Q: The target is a Streptomyces protein containing a CdiI immunity protein domain. Its sequence is: MAEYSAVPGFRFSEVQELLAAYTEFDYVFTDTPEEPGPALESYLRVALRSPERAGEALRQIEDLLTVGLFSPEIEDEVDLLPRVRPTDGRNVEESFRIIRGHLTAFLEGELRPPEMVPQRPWEWRERFPELAGLLGGYFHQDMFHEYPSHREAVDDYMANASVEERRRAVEELLELMRTAETDETLEEATEALGMHVYPPSGVELRQWLVDLVGVVKNYSGA

The starting design is a 66-residue minibinder: LSFKKQWKVRMKQEELAKYTAAMVVQAKKMARTEPGSPRNREAIENFEAAKEAFDETFDEMMALMQ

Computed backbone of the complex, before any changes:
């Protein structure tokens, strides 16, 4: 509750975020009462680290279903929601009932996504927000227009980051390398986090991240 | 130039877009409800909440750009 905040003045803001997970699936709704589809699984992986999000999504869906999806009272709020496309002739309101069931099971501890590791780019960014800022802000595809080397980009990050931000970056780097057990997954994760340059010549990505932990951890503020 | 500040500004811009959408929704509800009714007053309160969040986030964004 302390870290999560709903959007003020938007009654269905978390429902909007949940339904946005269906964007990568062309909004096709394959979820059944028995099993969540891949978009909802993606949302639930994020909610493992932020269960208050799932609680708020459930509350908002209950509100929506109580008022009624087609009620003039909420027409303007509903217009902001992505439109899912059920494949089996179900109406969209039934899709909300299916999602409600899965959110309930998740919050009761009866449902967990089969993969616990981030699978989609947005899941990586939600789980590693400080690294998204570091890698996306300093190691983007135009990095060499601003910095002559990786180290100078890191030095600029450290000179402008607070003590707390540097501490979080170290924690996230260590967790990222634990989470991404293969080099392939690590490459996918760093790309999702905004890294669009190669590591320095002769340095493999995992080793570079290990070196980065040391550099950031030992920064003295000179 | 600090790309860190540019990235943080982009994050603030995404937040501002959400607050703008909320304000638009509530402005439509104000126009569609009877002045002074419970639903009209609720829409006004929700608009003001979104506006306050917008203004605070906007000020934070401008501070990053200095």
């Amino acid at each position: 509750m302390a870290e999560y905040s709903a959007v003020p003045g938007f009654r269905f803001s978390e429902v909007q975020e949940l339904l946005a997970a269906y964007t990568e699936f062309d909004y096709v709704f394959t979820d059944t009462p028995e099993e969540p589809g891949p978009a909802l699984e993606s949302y639930l992986r994020v909610a493992l680290r932020s269960p208050e999000r799932a609680g708020e999504a459930l509350r908002q869906i209950e509100d929506l279903l109580t008022v009624g999806l087609f009620s003039p009272e909420i027409e303007d709020e509903v217009d902001l929601l992505p439109r899912v496309r059920p494949t089996d002739g179900r109406n969209v309101e039934e899709s909300f009932r299916i999602i409600r069931g899965h959110l309930t099971a998740f919050l009761e501890g009866e449902l967990r996504p089969p993969e616990m590791v981030p699978q989609r780019p947005w899941e990586w960014r939600e789980r590693f927000p400080e690294l998204a800022g570091l890698l996306g802000g300093y190691f983007h595809q135009d990095m060499f227009h601003e910095y002559p080397s990786h180290r100078e980009a890191v030095d600029d990050y450290m000179a402008n980051a607070s003590v707390e931000e540097r501490r979080r970056a170290v924690e996230e780097l260590l967790e990222l390398m634990r989470t991404a057990e293969t080099d392939e997954t690590l490459e996918e994760a760093t790309e999702a986090l905004g890294m669009h340059v190669y590591p320095p010549s002769g340095v493999e990505l995992r080793q570079w991240l290990v070196d980065l932990v040391g550099v950031v951890k030992n920064y003295s503020g000179a | 130039l600090s790309f860190k500040k540019q990235w943080k500004v982009r994050m603030k811009q995404e937040e501002l877009a959400k607050y703008t959408a909320a304000m638009v929704v509530q402005a439509k509800k104000m126009a569609r409800t009877e002045p002074g009714s419970p639903r009209n007053r609720e829409a006004i309160e929700n608009f003001e909440a979104a506006k306050e969040a917008f203004d605070e986030t906007f000020d934070e964004m401008m501070a990053l750009m200095q």

Where does it sit?

A: Mainly through its first helix, it spans a target patch around Gly137 and Tyr138, a loop from Val7 to Phe10, and an acidic stretch around Asp76 and Glu77. All structures and outcomes here are computed predictions, plausible but untested by experiment.

Q: With that design as the template, what do K4Y, K8Y and V25F do?

A: Predicted binding is much weaker. In the template, binder Lys4 lies against target Tyr138 and Asn160, Lys8 pairs with target Glu165, and Val25 nestles against target Asp76, Glu77 and Leu80. Lost charge pairing and added bulk may both hurt, but the variant cannot be placed reliably.

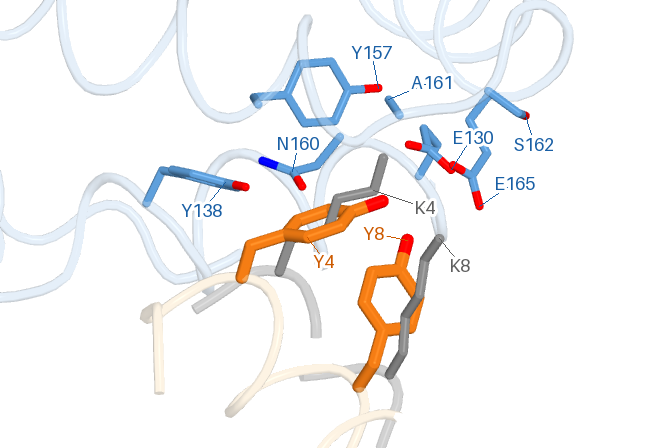
K4Y and K8Y near target Tyr138, Asn160 and Glu165, with old side chains gray, new ones orange and target residues blue. Dashes in these pictures mark polar contacts in a single prediction; some don't hold up in repeat predictions, and the text doesn't count them.

Q: What about L1R, A22W and V25G?

A: This is expected to be a far weaker binder. Binder Leu1 has no lasting contact, but Ala22 fits against target Gly9 and Phe10. Tryptophan may crowd that loop, while glycine removes valine's packing and can loosen the helix. No dependable arrangement emerges to check this.

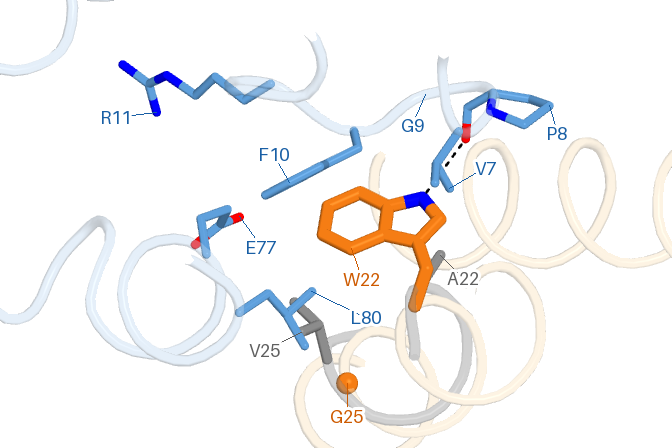
A22W and V25G near target Gly9, Phe10 and Leu80.

Q: And F3N, Q26R and N46I?

A: The combination is predicted to be strongly deleterious. Binder Phe3 rests on target Gly137 and His140. At target Gly9, binder Gln26 hydrogen-bonds to the backbone and Asn46 packs alongside. The new contacts are uncertain, so either region could be responsible.

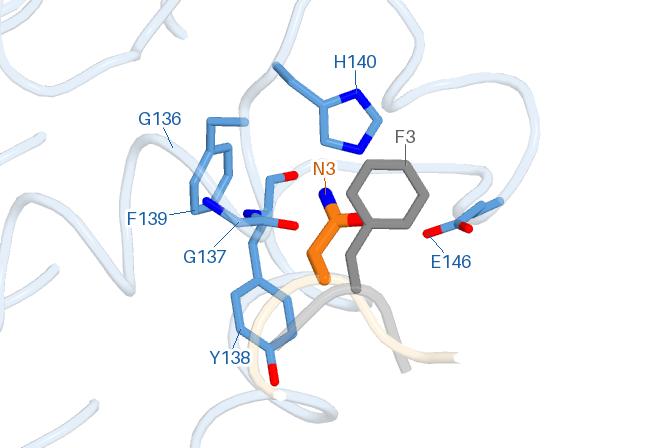
F3N overlaid on the template's pose, near target Gly137 and His140.

Q: How do Q6N, V25R and A53T fare?

A: Predicted binding weakens sharply, with no clear placement. Binder Gln6 has no regular partner, while Ala53, on the second helix, touches target Pro8. Arginine at 25 might seem suited to the nearby target acids, but it may be too long for valine's space.

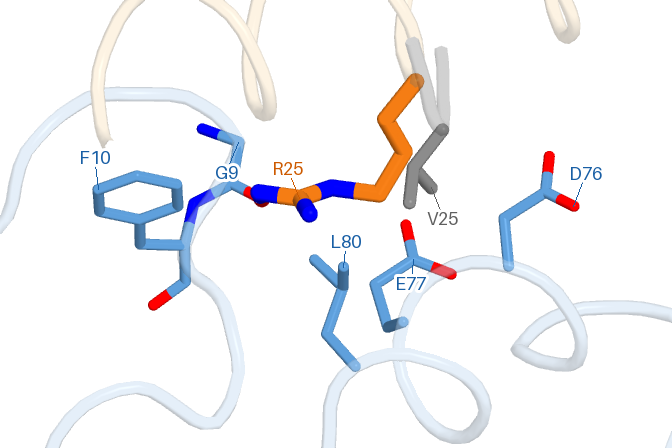
V25R near target Asp76, Glu77 and Leu80.

Q: What happens with V25L, K29M and A49Q?

A: A much weaker binder is expected, and its position is unresolved. Binder Lys29 forms a salt bridge with target Glu77 and a hydrogen bond to the target Glu73 backbone, and methionine lacks the charged amine for these. Leucine enlarges position 25, while binder Ala49 only grazes target Pro8.

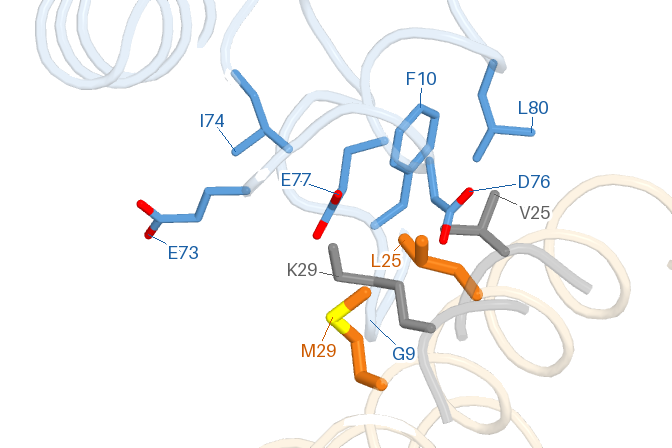
V25L and K29M near target Glu73, Glu77 and Leu80.

Q: And A22S with R32Y?

A: The pair is predicted to be deleterious. Serine adds a polar hydroxyl where alanine meets target Gly9 and Phe10, and tyrosine cannot reproduce binder Arg32's salt bridge with target Asp76. Without a trustworthy complex, both explanations remain inferences.

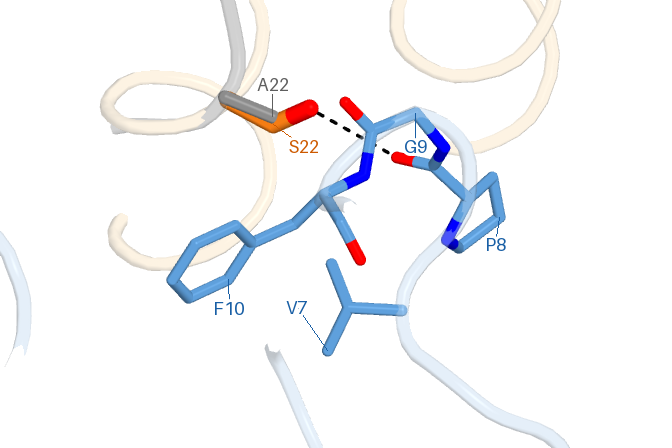
A22S near target Gly9 and Phe10.

Q: What do Q6K, W7L and Q26H do?

A: Predicted binding is weaker. Binder Trp7 lays its broad ring over target Ala132 and Gly133. Leucine would cover less of these small residues, and histidine may miss glutamine's bond to target Gly9, though the variant's geometry is unsettled.

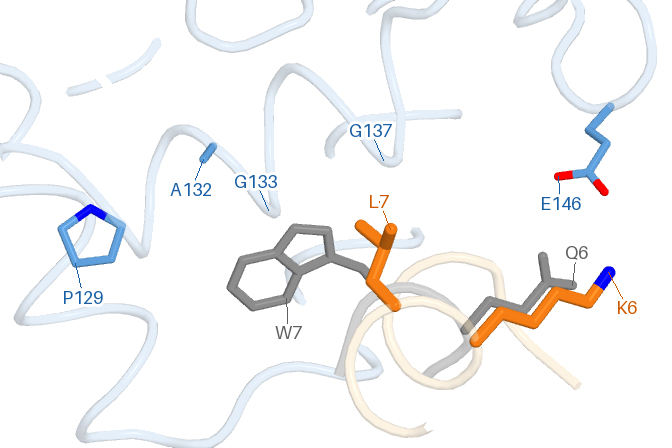
W7L and Q6K near target Ala132 and Gly133.

Q: How about F3L, K4E and K28Y?

A: They are predicted to be highly deleterious, leaving the placement in doubt. Binder position 3 loses its ring, glutamate at 4 could repel target Glu165, and position 28 loses a positive side chain lying against target Asp76. The shift in charge plausibly suits this acidic surface poorly.

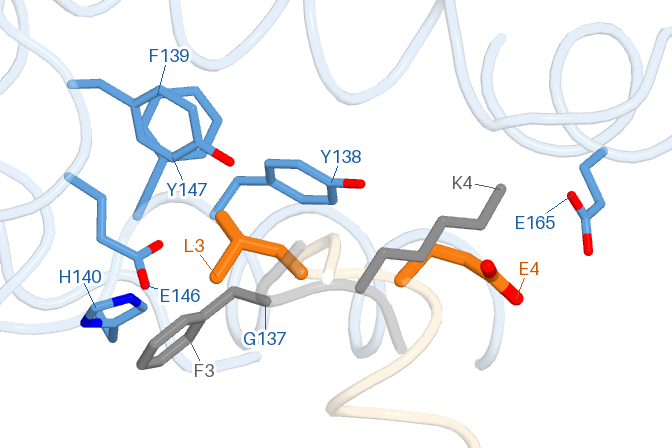
K4E and F3L overlaid on the template's pose, near target Tyr138, His140 and Glu165.

Q: What of V25R, Q26N and R32I?

A: This variant is expected to be a weaker binder. Arginine again replaces the compact valine, the shorter asparagine may not reach target Gly9, and isoleucine cannot pair with target Asp76. No reliable contacts explain why the loss is smaller than in the earlier V25R variant.

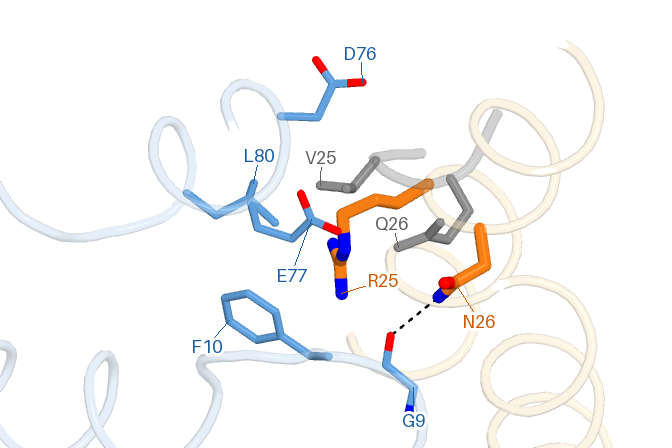
V25R and Q26N near target Gly9, Asp76 and Glu77.

Q: And V25N, R32N and R39Y?

A: Predicted binding is far weaker, with no well-defined complex. The asparagines would put a polar group beside target Leu80 and remove the charge facing target Asp76. Binder Arg39 merely brushes target Glu73, so its replacement may matter less.

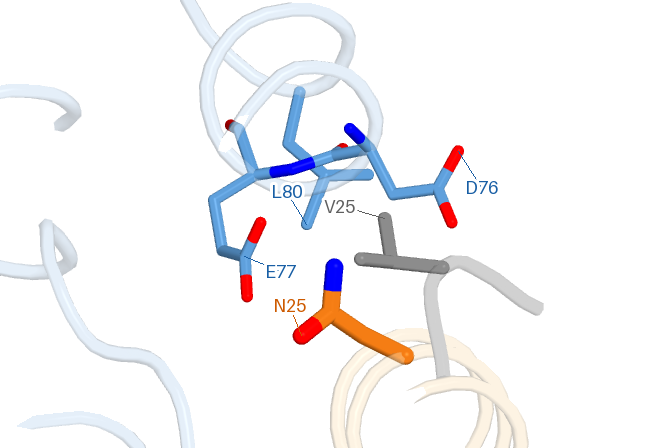
V25N near target Asp76, Glu77 and Leu80.

Q: What comes of L1A, F3L and K18R?

A: Weaker binding is predicted. Binder Lys18 lies against target Val7 and pairs with target Glu17. Arginine keeps the charge but changes the shape, and leucine at 3 may fit target Gly137 less well. Binder Leu1 has no regular contact to lose. With the placement uncertain, the cause stays open.

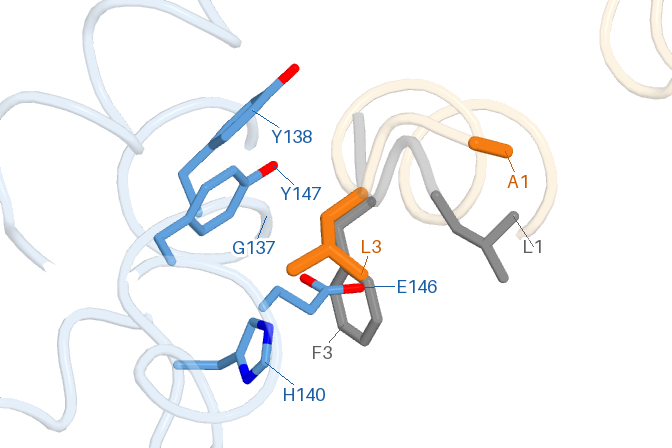
F3L and L1A near target Gly137, Tyr138 and His140.

Q: And A21L with V25N and R32N?

A: That is predicted to be strongly deleterious, so the starting design remains the template. Binder Ala21 touches target Leu80, where leucine might crowd, although the new arrangement is unclear. The two asparagine replacements are again natural suspects, through disturbed packing at target Leu80 and lost pairing with target Asp76, but neither appears alone.

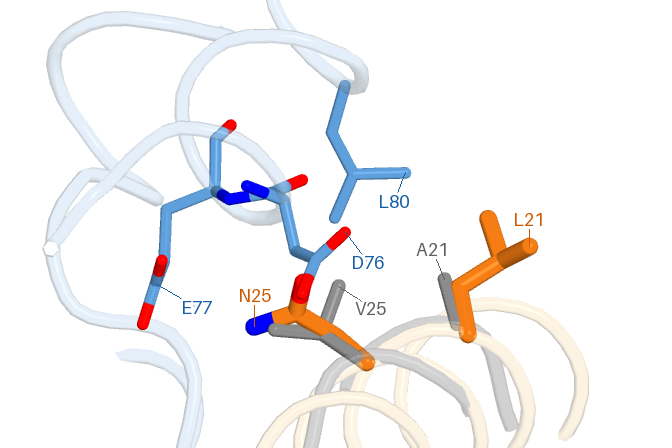
V25N and A21L overlaid on the template's pose, near target Asp76, Glu77 and Leu80.

Q: How do K4L, R32K and N46Y fare?

A: This is expected to be a much stronger binder, and it becomes the template. Binder Leu4 keeps target Tyr138 and Asn160, adds target Tyr157 and Ala161, and forms a backbone hydrogen bond with Tyr138. This partly aromatic patch probably suits a hydrophobic side chain of leucine's size. Binder Lys32 pairs with target Glu75 as well as Asp76, and binder Tyr46 stays against target Gly9. Binder Phe3 gains target Tyr138 and Tyr147, while binder Ala21 leaves target Leu80. No single replacement can take the credit.

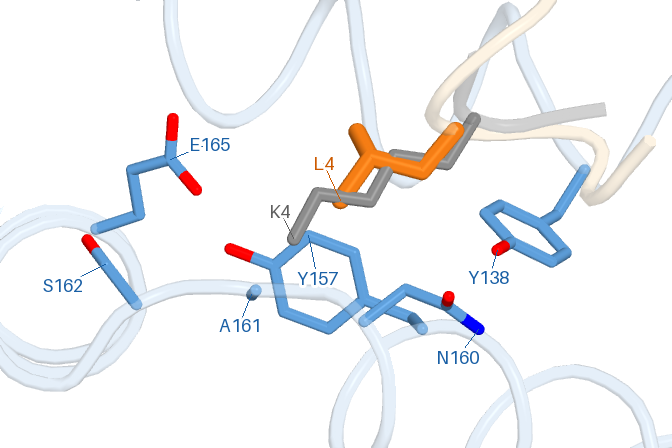
K4L near target Tyr138, Tyr157, Asn160 and Ala161.

Q: What about Y19T and Y46R?

A: Predicted binding falls steeply. Binder Tyr19 covers target Val7 and Pro8, whereas threonine hardly reaches Val7. Binder Arg46 still meets target Gly9 but approaches target Arg11, where like charges probably repel. A new salt bridge from binder Arg39 to target Glu73 does not compensate.

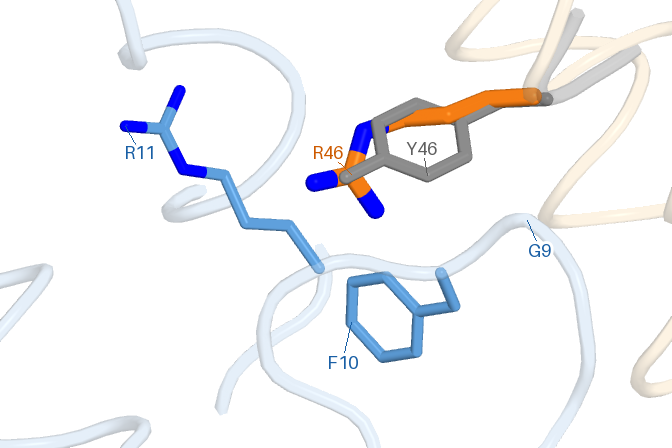
Y46R near target Gly9 and Arg11.

Q: And Q26G with A53G?

A: These are predicted to be deleterious. The binder loses its hydrogen bond from position 26 to target Gly9 and its packing from position 53 onto target Pro8, and binder Lys18 slips off target Val7. Glycine may also destabilize both helices.

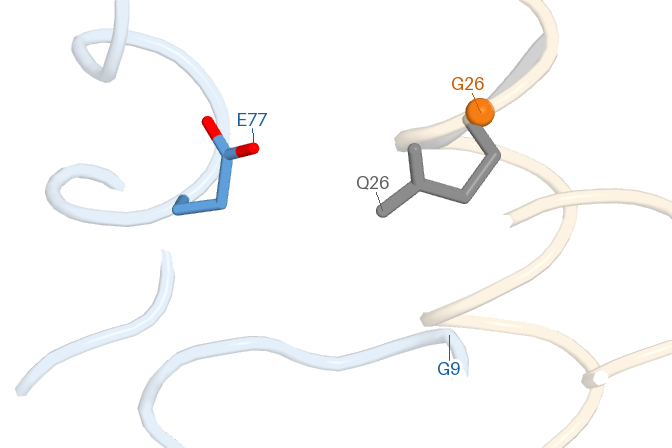
Q26G near target Gly9 and Glu77.

Q: What do F3P and Y46N do?

A: They are predicted to be beneficial and are carried forward. Binder Pro3 retains target Gly137, Tyr138 and Tyr147 but gives up His140 and Glu146, and the restored binder Asn46 still meets target Gly9. The contacts do not explain the gain. Proline may suit the start of the helix, but its effect is not isolated.

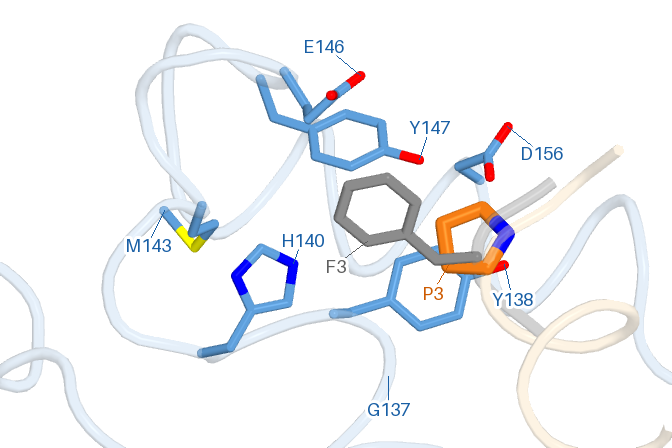
F3P near target Gly137, Tyr138 and Tyr147.

Q: Which design ranks highest overall?

A: The one carrying F3P, K4L and R32K, with far stronger predicted binding than the start: LSPLKQWKVRMKQEELAKYTAAMVVQAKKMAKTEPGSPRNREAIENFEAAKEAFDETFDEMMALMQ

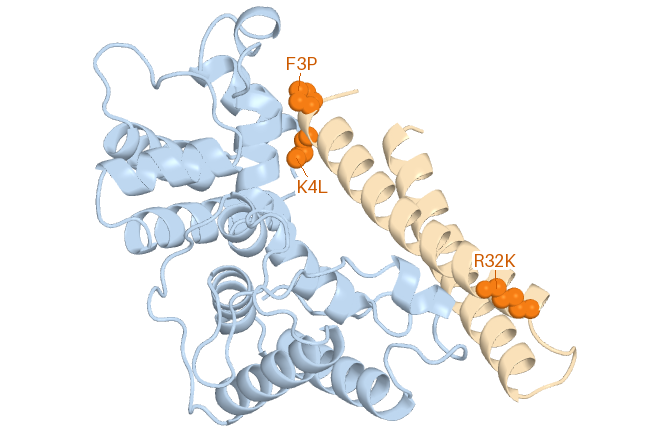
The final complex, with the target pale blue, the binder pale orange and side chains that differ from the start as orange spheres.

Q: What does this target want from a binder?

A: Around target Tyr138, the predictions favor hydrophobic packing from binder Pro3, Leu4 and Trp7. Along the target's Val7 to Phe10 loop, they favor a binder with an aromatic Tyr19, small Ala22 and Ala53, and a hydrogen-bonding Gln26. The binder's compact Val25 appears to suit target Leu80, and its lysines at 8, 18, 29 and 32 meet the target's acids.

The predictions disfavor variants that replace binder Val25, remove the positive charge at 8, 29 or 32, put glycine in the helices or bring arginine beside target Arg11. Because the replacements come in groups, each single-position preference remains an inference.